# Substitutions in a minibinder against a Cytophagales response regulator

The target is a response regulator from Cytophagales, possibly a single domain of it.

Target sequence: MLDKPFKVFLVDDDPFCRQLMEQAIRGLDFQDVHSFDNGAACLDALIDEPDIIFLDQMMGSVSGTDALKAIKRFNPDIYVVLVSGQQQVQVAVDSLKYGAFDYVVKDEQLLDRITAVLTKIGQVQELLASRQKTKSKFLSLFSL

Starting binder sequence: NKELKELLKEVKEEIEKAKRRIEKIIKNDDDDDEEFDRLMKHFIVLLNQYDTVRRLLRKEEEEQ

This is the structural model for those sequences.
Amino acid sequence: MLDKPFKVFLVDDDPFCRQLMEQAIRGLDFQDVHSFDNGAACLDALIDEPDIIFLDQMMGSVSGTDALKAIKRFNPDIYVVLVSGQQQVQVAVDSLKYGAFDYVVKDEQLLDRITAVLTKIGQVQELLASRQKTKSKFLSLFSL
Amino acid sequence: NKELKELLKEVKEEIEKAKRRIEKIIKNDDDDDEEFDRLMKHFIVLLNQYDTVRRLLRKEEEEQ
């Protein structure tokens, strides 16, 4: 884990959105990025052990929510961010209940949200790399 | 939105449960590193989900 590049999957059937998001992710120094234009191709590639998947909700044959369930069944440790063209409350609620890390809308703040997600997950990876330091910090910050 | 508010309460409850389990592992000096990592990952997901639900609630209230 610590010695392999942080692997990002990006699943979106819109080639413009896919390219825009991939450029943003690579601009944040995440170089191991794999793009898919459908959910089935993404599911077939899970053996490559991605760390995070940005997953479009509106895909033809497999919805983002259906793909999310399959991803979490395969490996619950894979972070999944569901990406939607507009805020749909029931989709957001369901995705979070199914274990999505985040639900984001394709609006003018999309790239800022992607940045925030990747920053948080990078911090998690650093915390898990040093268990003894993390245990001490946890007690200091959260102990009642 | 009622479902978002209910989810917020549920996520908060799961955060407290995960926190207590992590504290128990740390204070008992348990050597179960795999369980610690699993609980920490779960805890972090819950914390982010809490933030996400709050963001969605604020955005929905602004549209009304």

All structures and outcomes here are computed predictions, and none has been tested experimentally.

## Contacts around target Asp102, Phe101 and Leu96

The first variant puts tyrosine in place of both Lys27 and Arg55, and valine in place of Glu60. Binder Arg55 forms a salt bridge with target Asp102 and a hydrogen bond to the Tyr103 backbone, while the other two only graze the target. With these substitutions, the modelled complex seems more loosely bound. Binder Tyr27 reaches target Leu139 and Ser143, but Tyr55 holds no steady contact. Losing the arginine may contribute, although its effect is not isolated.

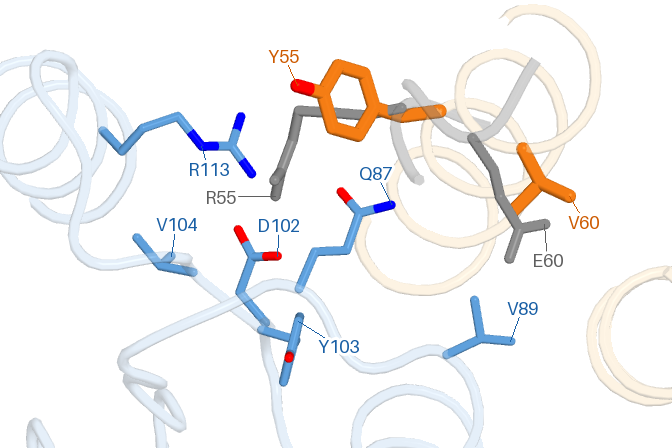
Tyrosine in place of Arg55 and valine in place of Glu60 near target Asp102 and Val89, with old side chains gray, new ones orange and target residues blue. Throughout, dashed lines are the polar contacts of just the one model drawn; the text goes by what most predictions agree on, which may be fewer bonds.

The starting sequence remains the working design and next receives threonine in place of Val45, lysine in place of Arg55 and asparagine in place of Lys59. Binder Val45 lies against target Tyr79 and Phe101, while Arg55 and Lys59 pair with target Asp102 and Asp107. The combination is predicted to be a wash. Threonine keeps the Phe101 contact and the salt bridges disappear, which suggests that they are dispensable here.

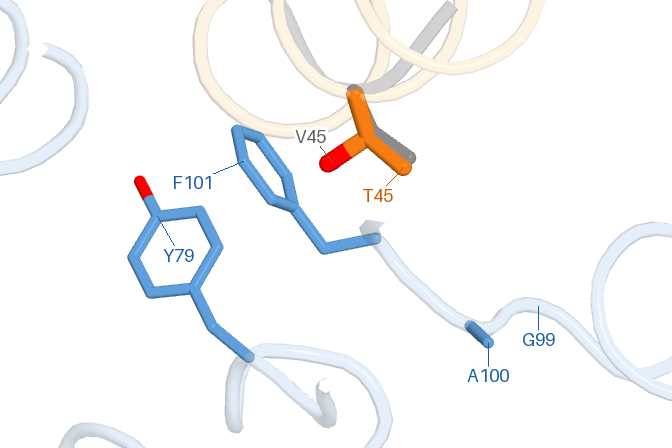
Threonine in place of Val45, beside target Tyr79 and Phe101.

Phenylalanine in place of Leu7 comes with tyrosine in place of Ile26 and arginine in place of Lys59. On the target, the leucine covers Val93, Leu96 and Lys97, the isoleucine meets Lys135 and Phe138, and the lysine pairs with Asp107. Per the model, this set probably impairs recognition of the target. Binder Phe7 and Arg59 retain the old partners, but Tyr26 disengages, and binder Lys19 and Ile22 lose target Phe138. The cost may lie in that disturbed packing.

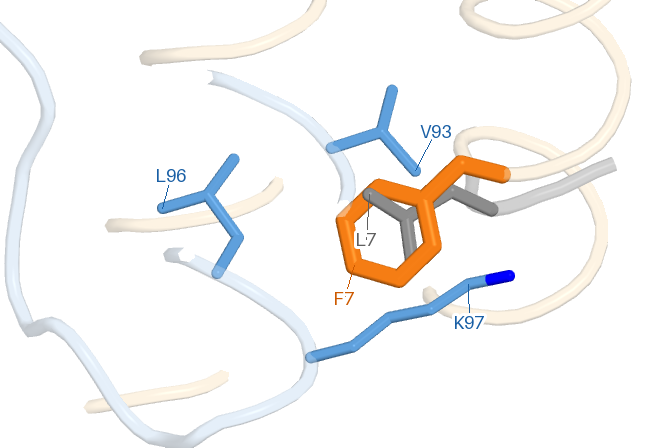
Phenylalanine in place of Leu7, beside target Val93, Leu96 and Lys97.

Another variant has arginine in place of Asn1, which touches target Val89, and alanine in place of Val45, which touches target Tyr79 and Phe101. With this pair, the predicted complex seems much more loosely bound. The arginine only brushes Val89, and the alanine retains Phe101 alone. These small contact changes do not explain so large a decline.

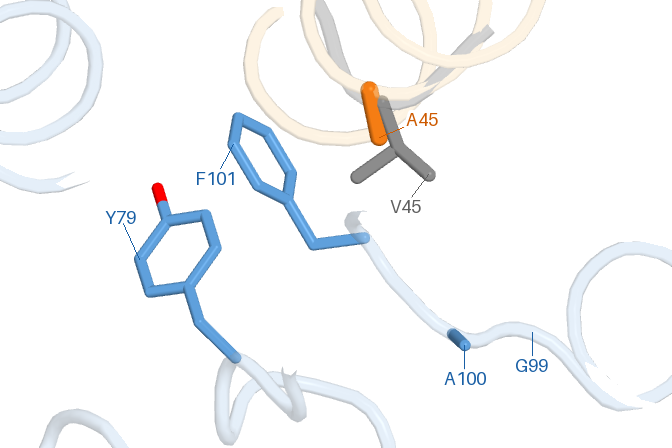
Alanine in place of Val45, beside target Tyr79 and Phe101.

Phenylalanine in place of Lys27 accompanies histidine in place of Phe36 and arginine in place of Gln49. Binder Lys27 skims target Leu139, Phe36 rests against target Arg131, Thr134 and Lys135, and Gln49 hydrogen-bonds to the target backbone at Leu96 and Ala100. In the prediction, this is likely a major setback. The histidine keeps only Thr134, the arginine loses the Ala100 bond, and the new phenylalanine finds no steady partner. A long, charged side chain may fit this stretch of backbone less well than glutamine's neutral amide.

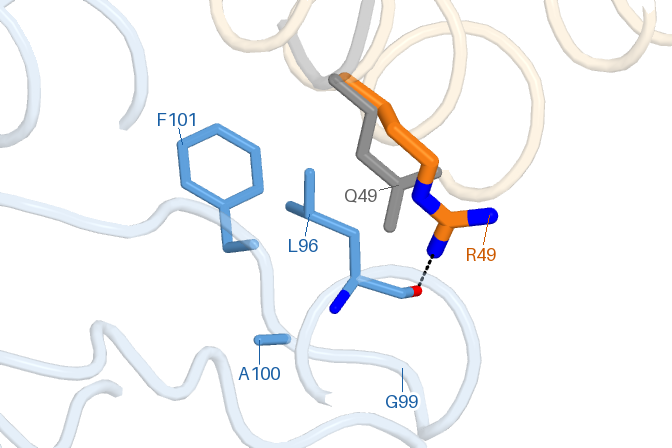
Arginine in place of Gln49, beside target Leu96 and Ala100.

The next variant carries serine in place of Glu23, tyrosine in place of Asn48 and isoleucine in place of Gln49. Binder Glu23 touches target Phe138, Asn48 hydrogen-bonds to target Phe101, Asp102 and Lys120, and Gln49 bonds to the nearby backbone. Per the model, these substitutions probably impair recognition severely. The tyrosine reaches target Gln123 and Val124, but the original hydrogen bonds from positions 48 and 49 vanish. Leaving those target groups without their partners is a plausible cost.

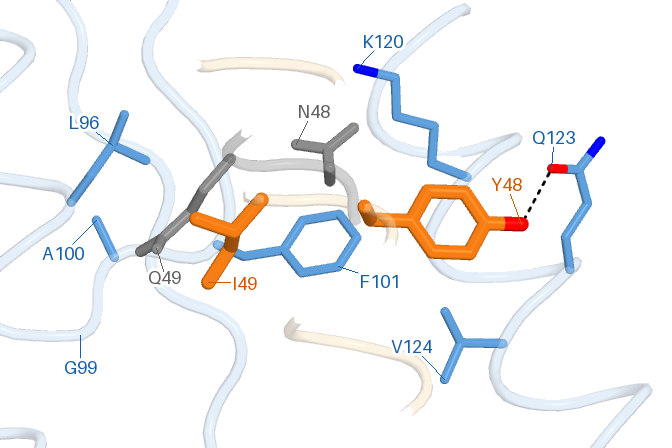
Tyrosine in place of Asn48 and isoleucine in place of Gln49, near target Leu96, Phe101 and Lys120.

## The two ends of the interface, near target Val93 and Phe138

Arginine in place of Leu7 is paired with asparagine in place of Phe36. The old residues sit far apart, near target Val93 and Arg131 respectively. With both substitutions, the modelled complex seems about as tightly bound. Binder Arg7 still covers target Val93, Leu96 and Lys97, perhaps using its aliphatic stem as leucine would. Binder Asn36 meets target Thr134 and Phe138, and new contacts from binder Leu39 and Met40 may offset losses elsewhere.

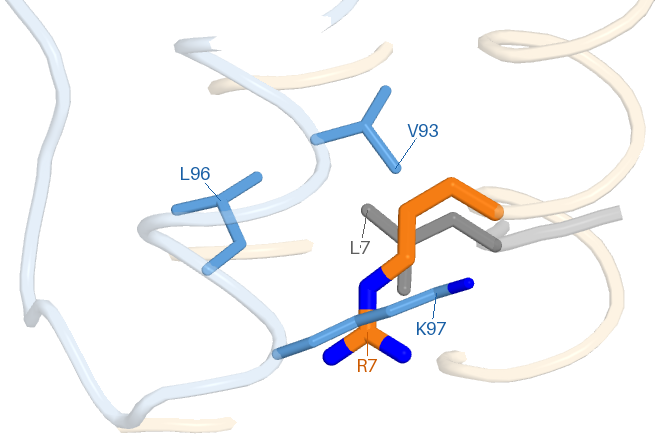
Arginine in place of Leu7, beside target Val93, Leu96 and Lys97.

Arginine in place of Asn1 returns, now with tryptophan in place of Ile22 and alanine in place of Leu56. The original residues touch target Val89, Phe138, and the Gln87 and Tyr103 pair, respectively. This variant is predicted to be a large setback. It cannot be placed on the target with confidence, so its contacts offer no explanation.

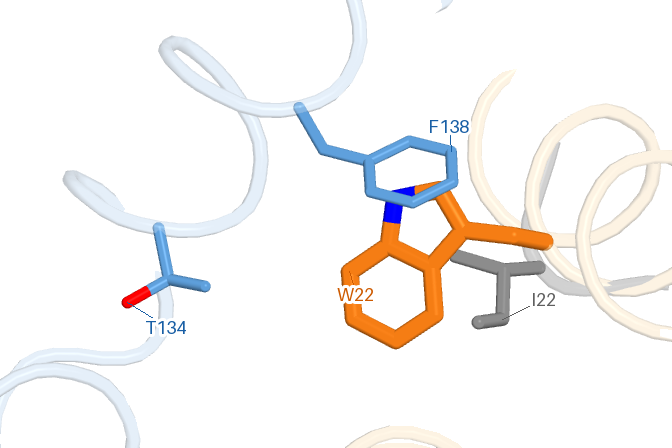
Tryptophan in place of Ile22 near target Thr134 and Phe138, with the variant laid onto the working design's pose.

A further variant has alanine in place of Leu7, phenylalanine in place of Met40 and isoleucine in place of Thr52. Binder Leu7 covers the target's Val93 patch, Met40 touches target Leu128 and Phe138, and Thr52 meets target Leu96 and Asp102. Per the model, the set probably impairs recognition. The phenylalanine extends to target Leu127 and Thr134, but the alanine loses steady contact and the isoleucine only skims the surface. Those losses may outweigh the added aromatic packing.

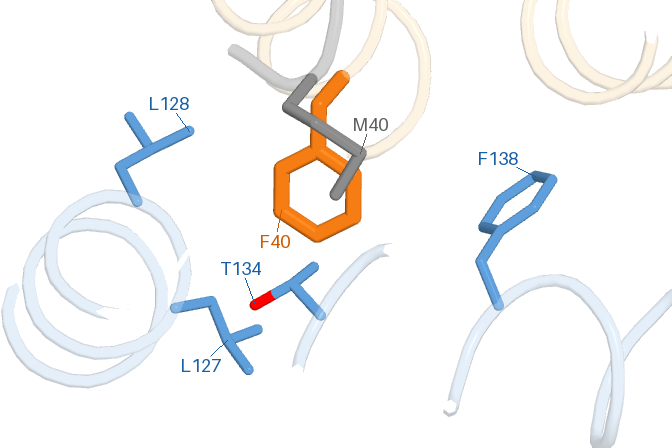
Phenylalanine in place of Met40, among target Leu127, Leu128, Thr134 and Phe138.

## The target strand at Asp102 and its flanking surfaces

Histidine in place of Asn48 and valine in place of Thr52 alter neighbors on the binder's second helix, both hydrogen-bonded to target Asp102. With these substitutions, the predicted complex seems more tightly bound, and both enter the working design. The histidine keeps a bond to Asp102 while lying against target Phe101 and Lys120. The valine gives up threonine's hydrogen bond but still touches target Leu96 and Asp102. A polar ring beside a compact nonpolar group may suit this mixed surface, though neither can be credited alone.

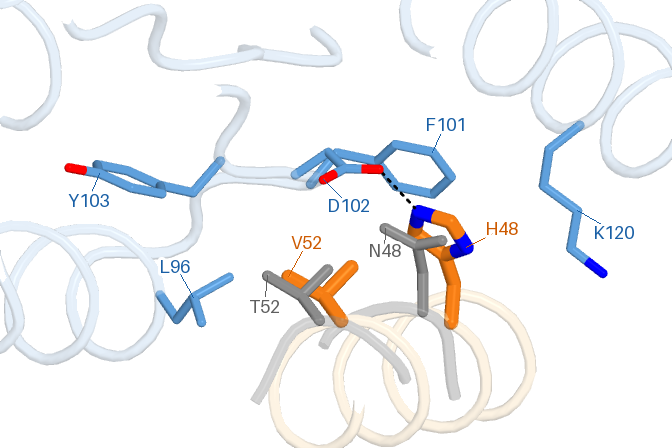
Histidine in place of Asn48 and valine in place of Thr52, near target Leu96, Phe101, Asp102 and Lys120.

The updated working design receives isoleucine in place of Asn1, which touches target Val89, and aspartate in place of Ile26, which touches target Lys135, Phe138 and Leu139. The computed result is likely a severe setback. Neither new residue holds a steady contact, and binder Lys19 and Ile22 lose target Phe138. As with tyrosine earlier, replacing Ile26 may unsettle the first helix on this largely hydrophobic patch.

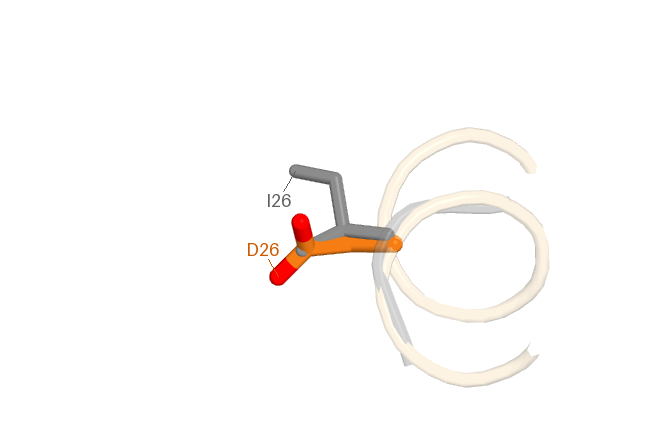
Aspartate in place of Ile26, with the old binder laid onto the new pose and no target residues drawn.

Tyrosine in place of Gln49 comes with aspartate in place of Arg55. Here the glutamine bonds to the backbone of target Ala100, and the arginine engages target Asp102, Tyr103 and Arg113. Per the model, the pair probably impairs recognition greatly. Binder Tyr49 bonds to the target backbone at Gly99 and Ala100 and meets Leu96 and Phe101, whereas Asp55 has no stable partner. Repulsion from target Asp102 could add to the cost, but the tyrosine is not ruled out.

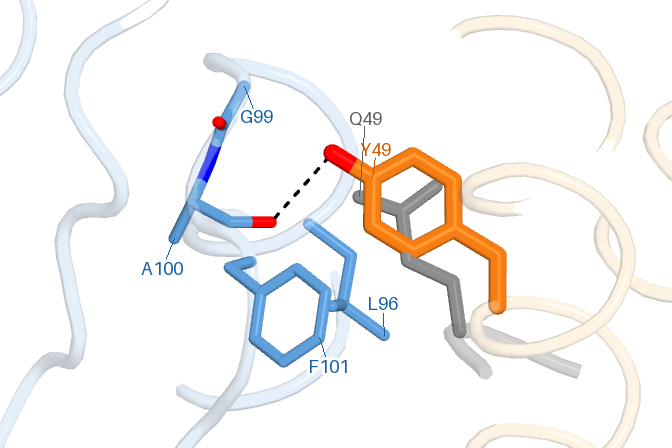
Tyrosine in place of Gln49, beside target Leu96, Gly99, Ala100 and Phe101.

The next variant puts isoleucine in place of both Glu23 and Leu56, and lysine in place of Arg55. On the target, the glutamate touches Phe138, the leucine meets Gln87 and Tyr103, and the arginine pairs with Asp102. With these changes, the modelled complex seems far more loosely bound. Binder Ile23 keeps the old contacts, but Lys55 disengages, Ile56 only grazes target Ala92 and Leu96, and salt bridges to target Asp77 and Lys97 disappear. Since Lys55 is tolerated in an earlier variant, the combination or the changed background may be responsible.

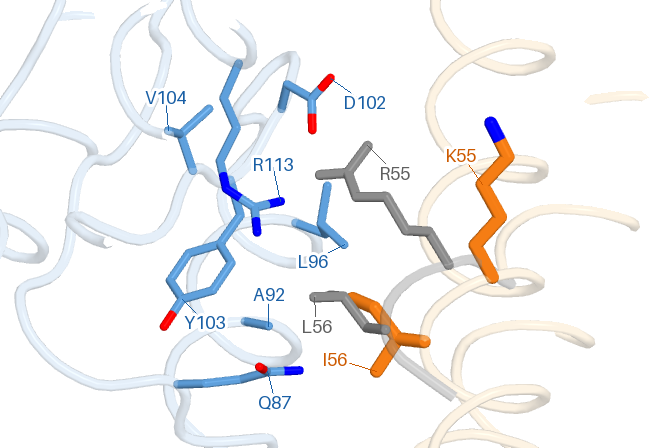
Isoleucine in place of Leu56 and lysine in place of Arg55, near target Gln87, Asp102 and Tyr103.

Isoleucine in place of Leu56 appears again, with leucine in place of both Val11 and Ile44. Binder Leu56 meets target Gln87 and Tyr103, Val11 has no steady target contact, and Ile44 lies against target Val124, Leu127 and Leu128. This set is predicted to be an improvement, and all three substitutions join the working design. Each position keeps its contact pattern, while binder Met40 and Gln49 regain packing against target Leu128 and Leu96, respectively. Subtle changes in shape may seat the helices better.

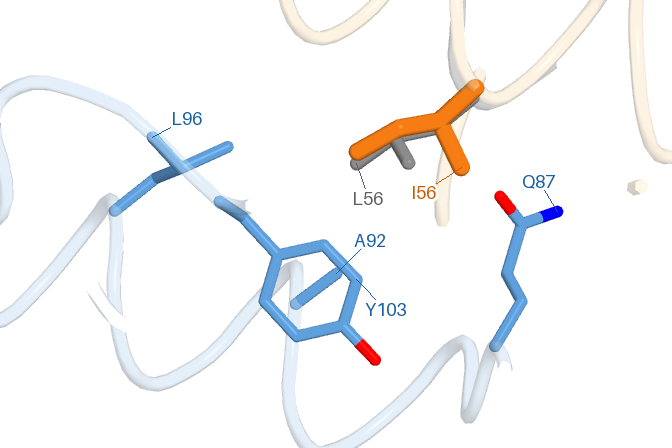
Isoleucine in place of Leu56, near target Gln87, Ala92, Leu96 and Tyr103.

## Helical surfaces at target Lys97, Arg131 and Phe142

This working design receives isoleucine in place of Leu7, phenylalanine in place of Lys19 and lysine in place of Ile26. Binder Leu7 covers target Val93, Leu96 and Lys97, and the other two both touch target Phe138. Per the model, the set probably impairs recognition sharply. Binder Phe19 keeps the old contacts, but Ile7 loses target Leu96 and Lys26 trades target Phe138 for Leu139. Thinner hydrophobic packing at both ends of the first helix is a possible cause.

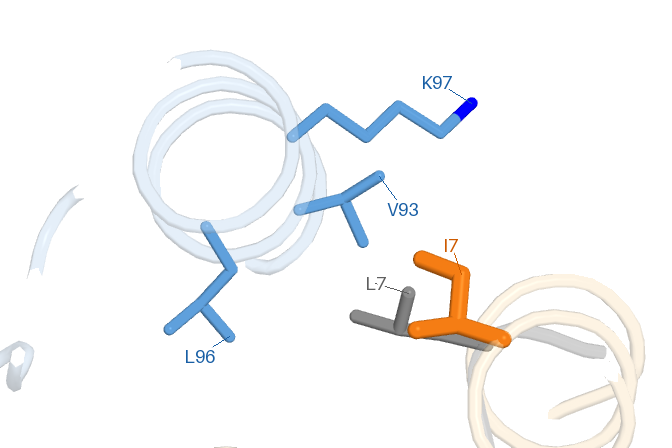
Isoleucine in place of Leu7, beside target Val93, Leu96 and Lys97.

Tyrosine in place of Asn1, which touches target Val89, is combined with leucine in place of Phe43, which touches target Phe138 and Phe142. With this pair, the computed complex seems much more loosely bound. The leucine keeps the same partners, and the tyrosine only brushes Val89. Lost aromatic packing or an altered helix start could matter, but the contacts do not account for the size of the effect.

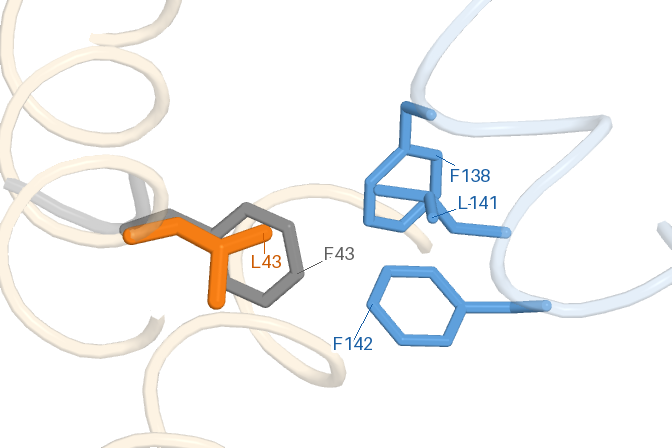
Leucine in place of Phe43, beside target Phe138, Leu141 and Phe142.

Tryptophan in place of Phe36 comes with threonine in place of Asp37. The phenylalanine rests against target Arg131 and Thr134, and the aspartate forms a salt bridge with Arg131. In the prediction, the pair is likely a wash, and it is not carried forward. The tryptophan adds a hydrogen bond to Thr134 and contact with target Lys135, while the threonine touches target Leu128. These gains may just balance the lost salt bridge and reduced packing nearby.

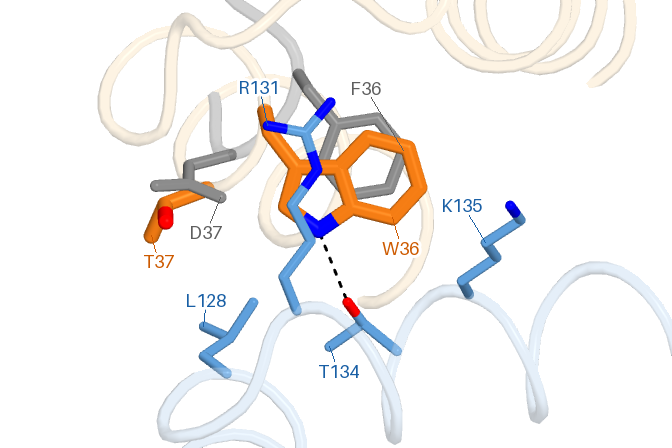
Tryptophan in place of Phe36 and threonine in place of Asp37, near target Leu128, Arg131, Thr134 and Lys135.

## The whole interface

The best design overall carries Leu11, Leu44, His48, Val52 and Ile56. It is predicted to bind better than the starting design, and its interface is modelled with confidence.

Final binder sequence: NKELKELLKELKEEIEKAKRRIEKIIKNDDDDDEEFDRLMKHFLVLLHQYDVVRRILRKEEEEQ

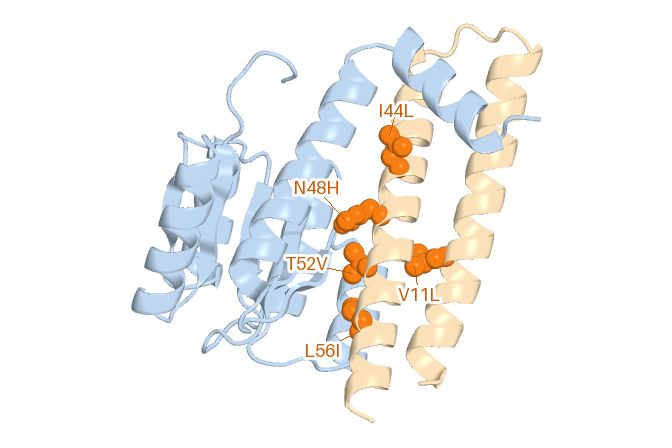
The whole final complex, with the target pale blue, the binder pale orange and side chains that differ from the start as orange spheres.

The predictions favor a second helix that combines aliphatic packing with well-placed polar groups, although no substitution is tested alone. Binder Leu44 fits target Val124, Leu127 and Leu128, Val45 meets target Phe101, Val52 meets target Leu96, and Ile56 meets target Tyr103. Among them, binder His48 bonds to target Asp102 and Gln49 to the target backbone. The target's Phe138 and Phe142 patch appears to suit hydrophobic residues at binder positions 22, 26, 40 and 43. Binder position 7 seems to need enough length to span target Val93, Leu96 and Lys97.

There is more latitude at binder position 36, and the salt bridges from binder Asp37, Arg55 and Lys59 can be lost in some combinations with little predicted cost. The predictions argue against tyrosine or aspartate at position 55, and against trimming positions 7, 45 or 56 to alanine. They also favor keeping binder Asn1, Ile26 and Gln49, since every variant that replaces one of them fares worse, though Asn1's modest contact does not explain its apparent importance.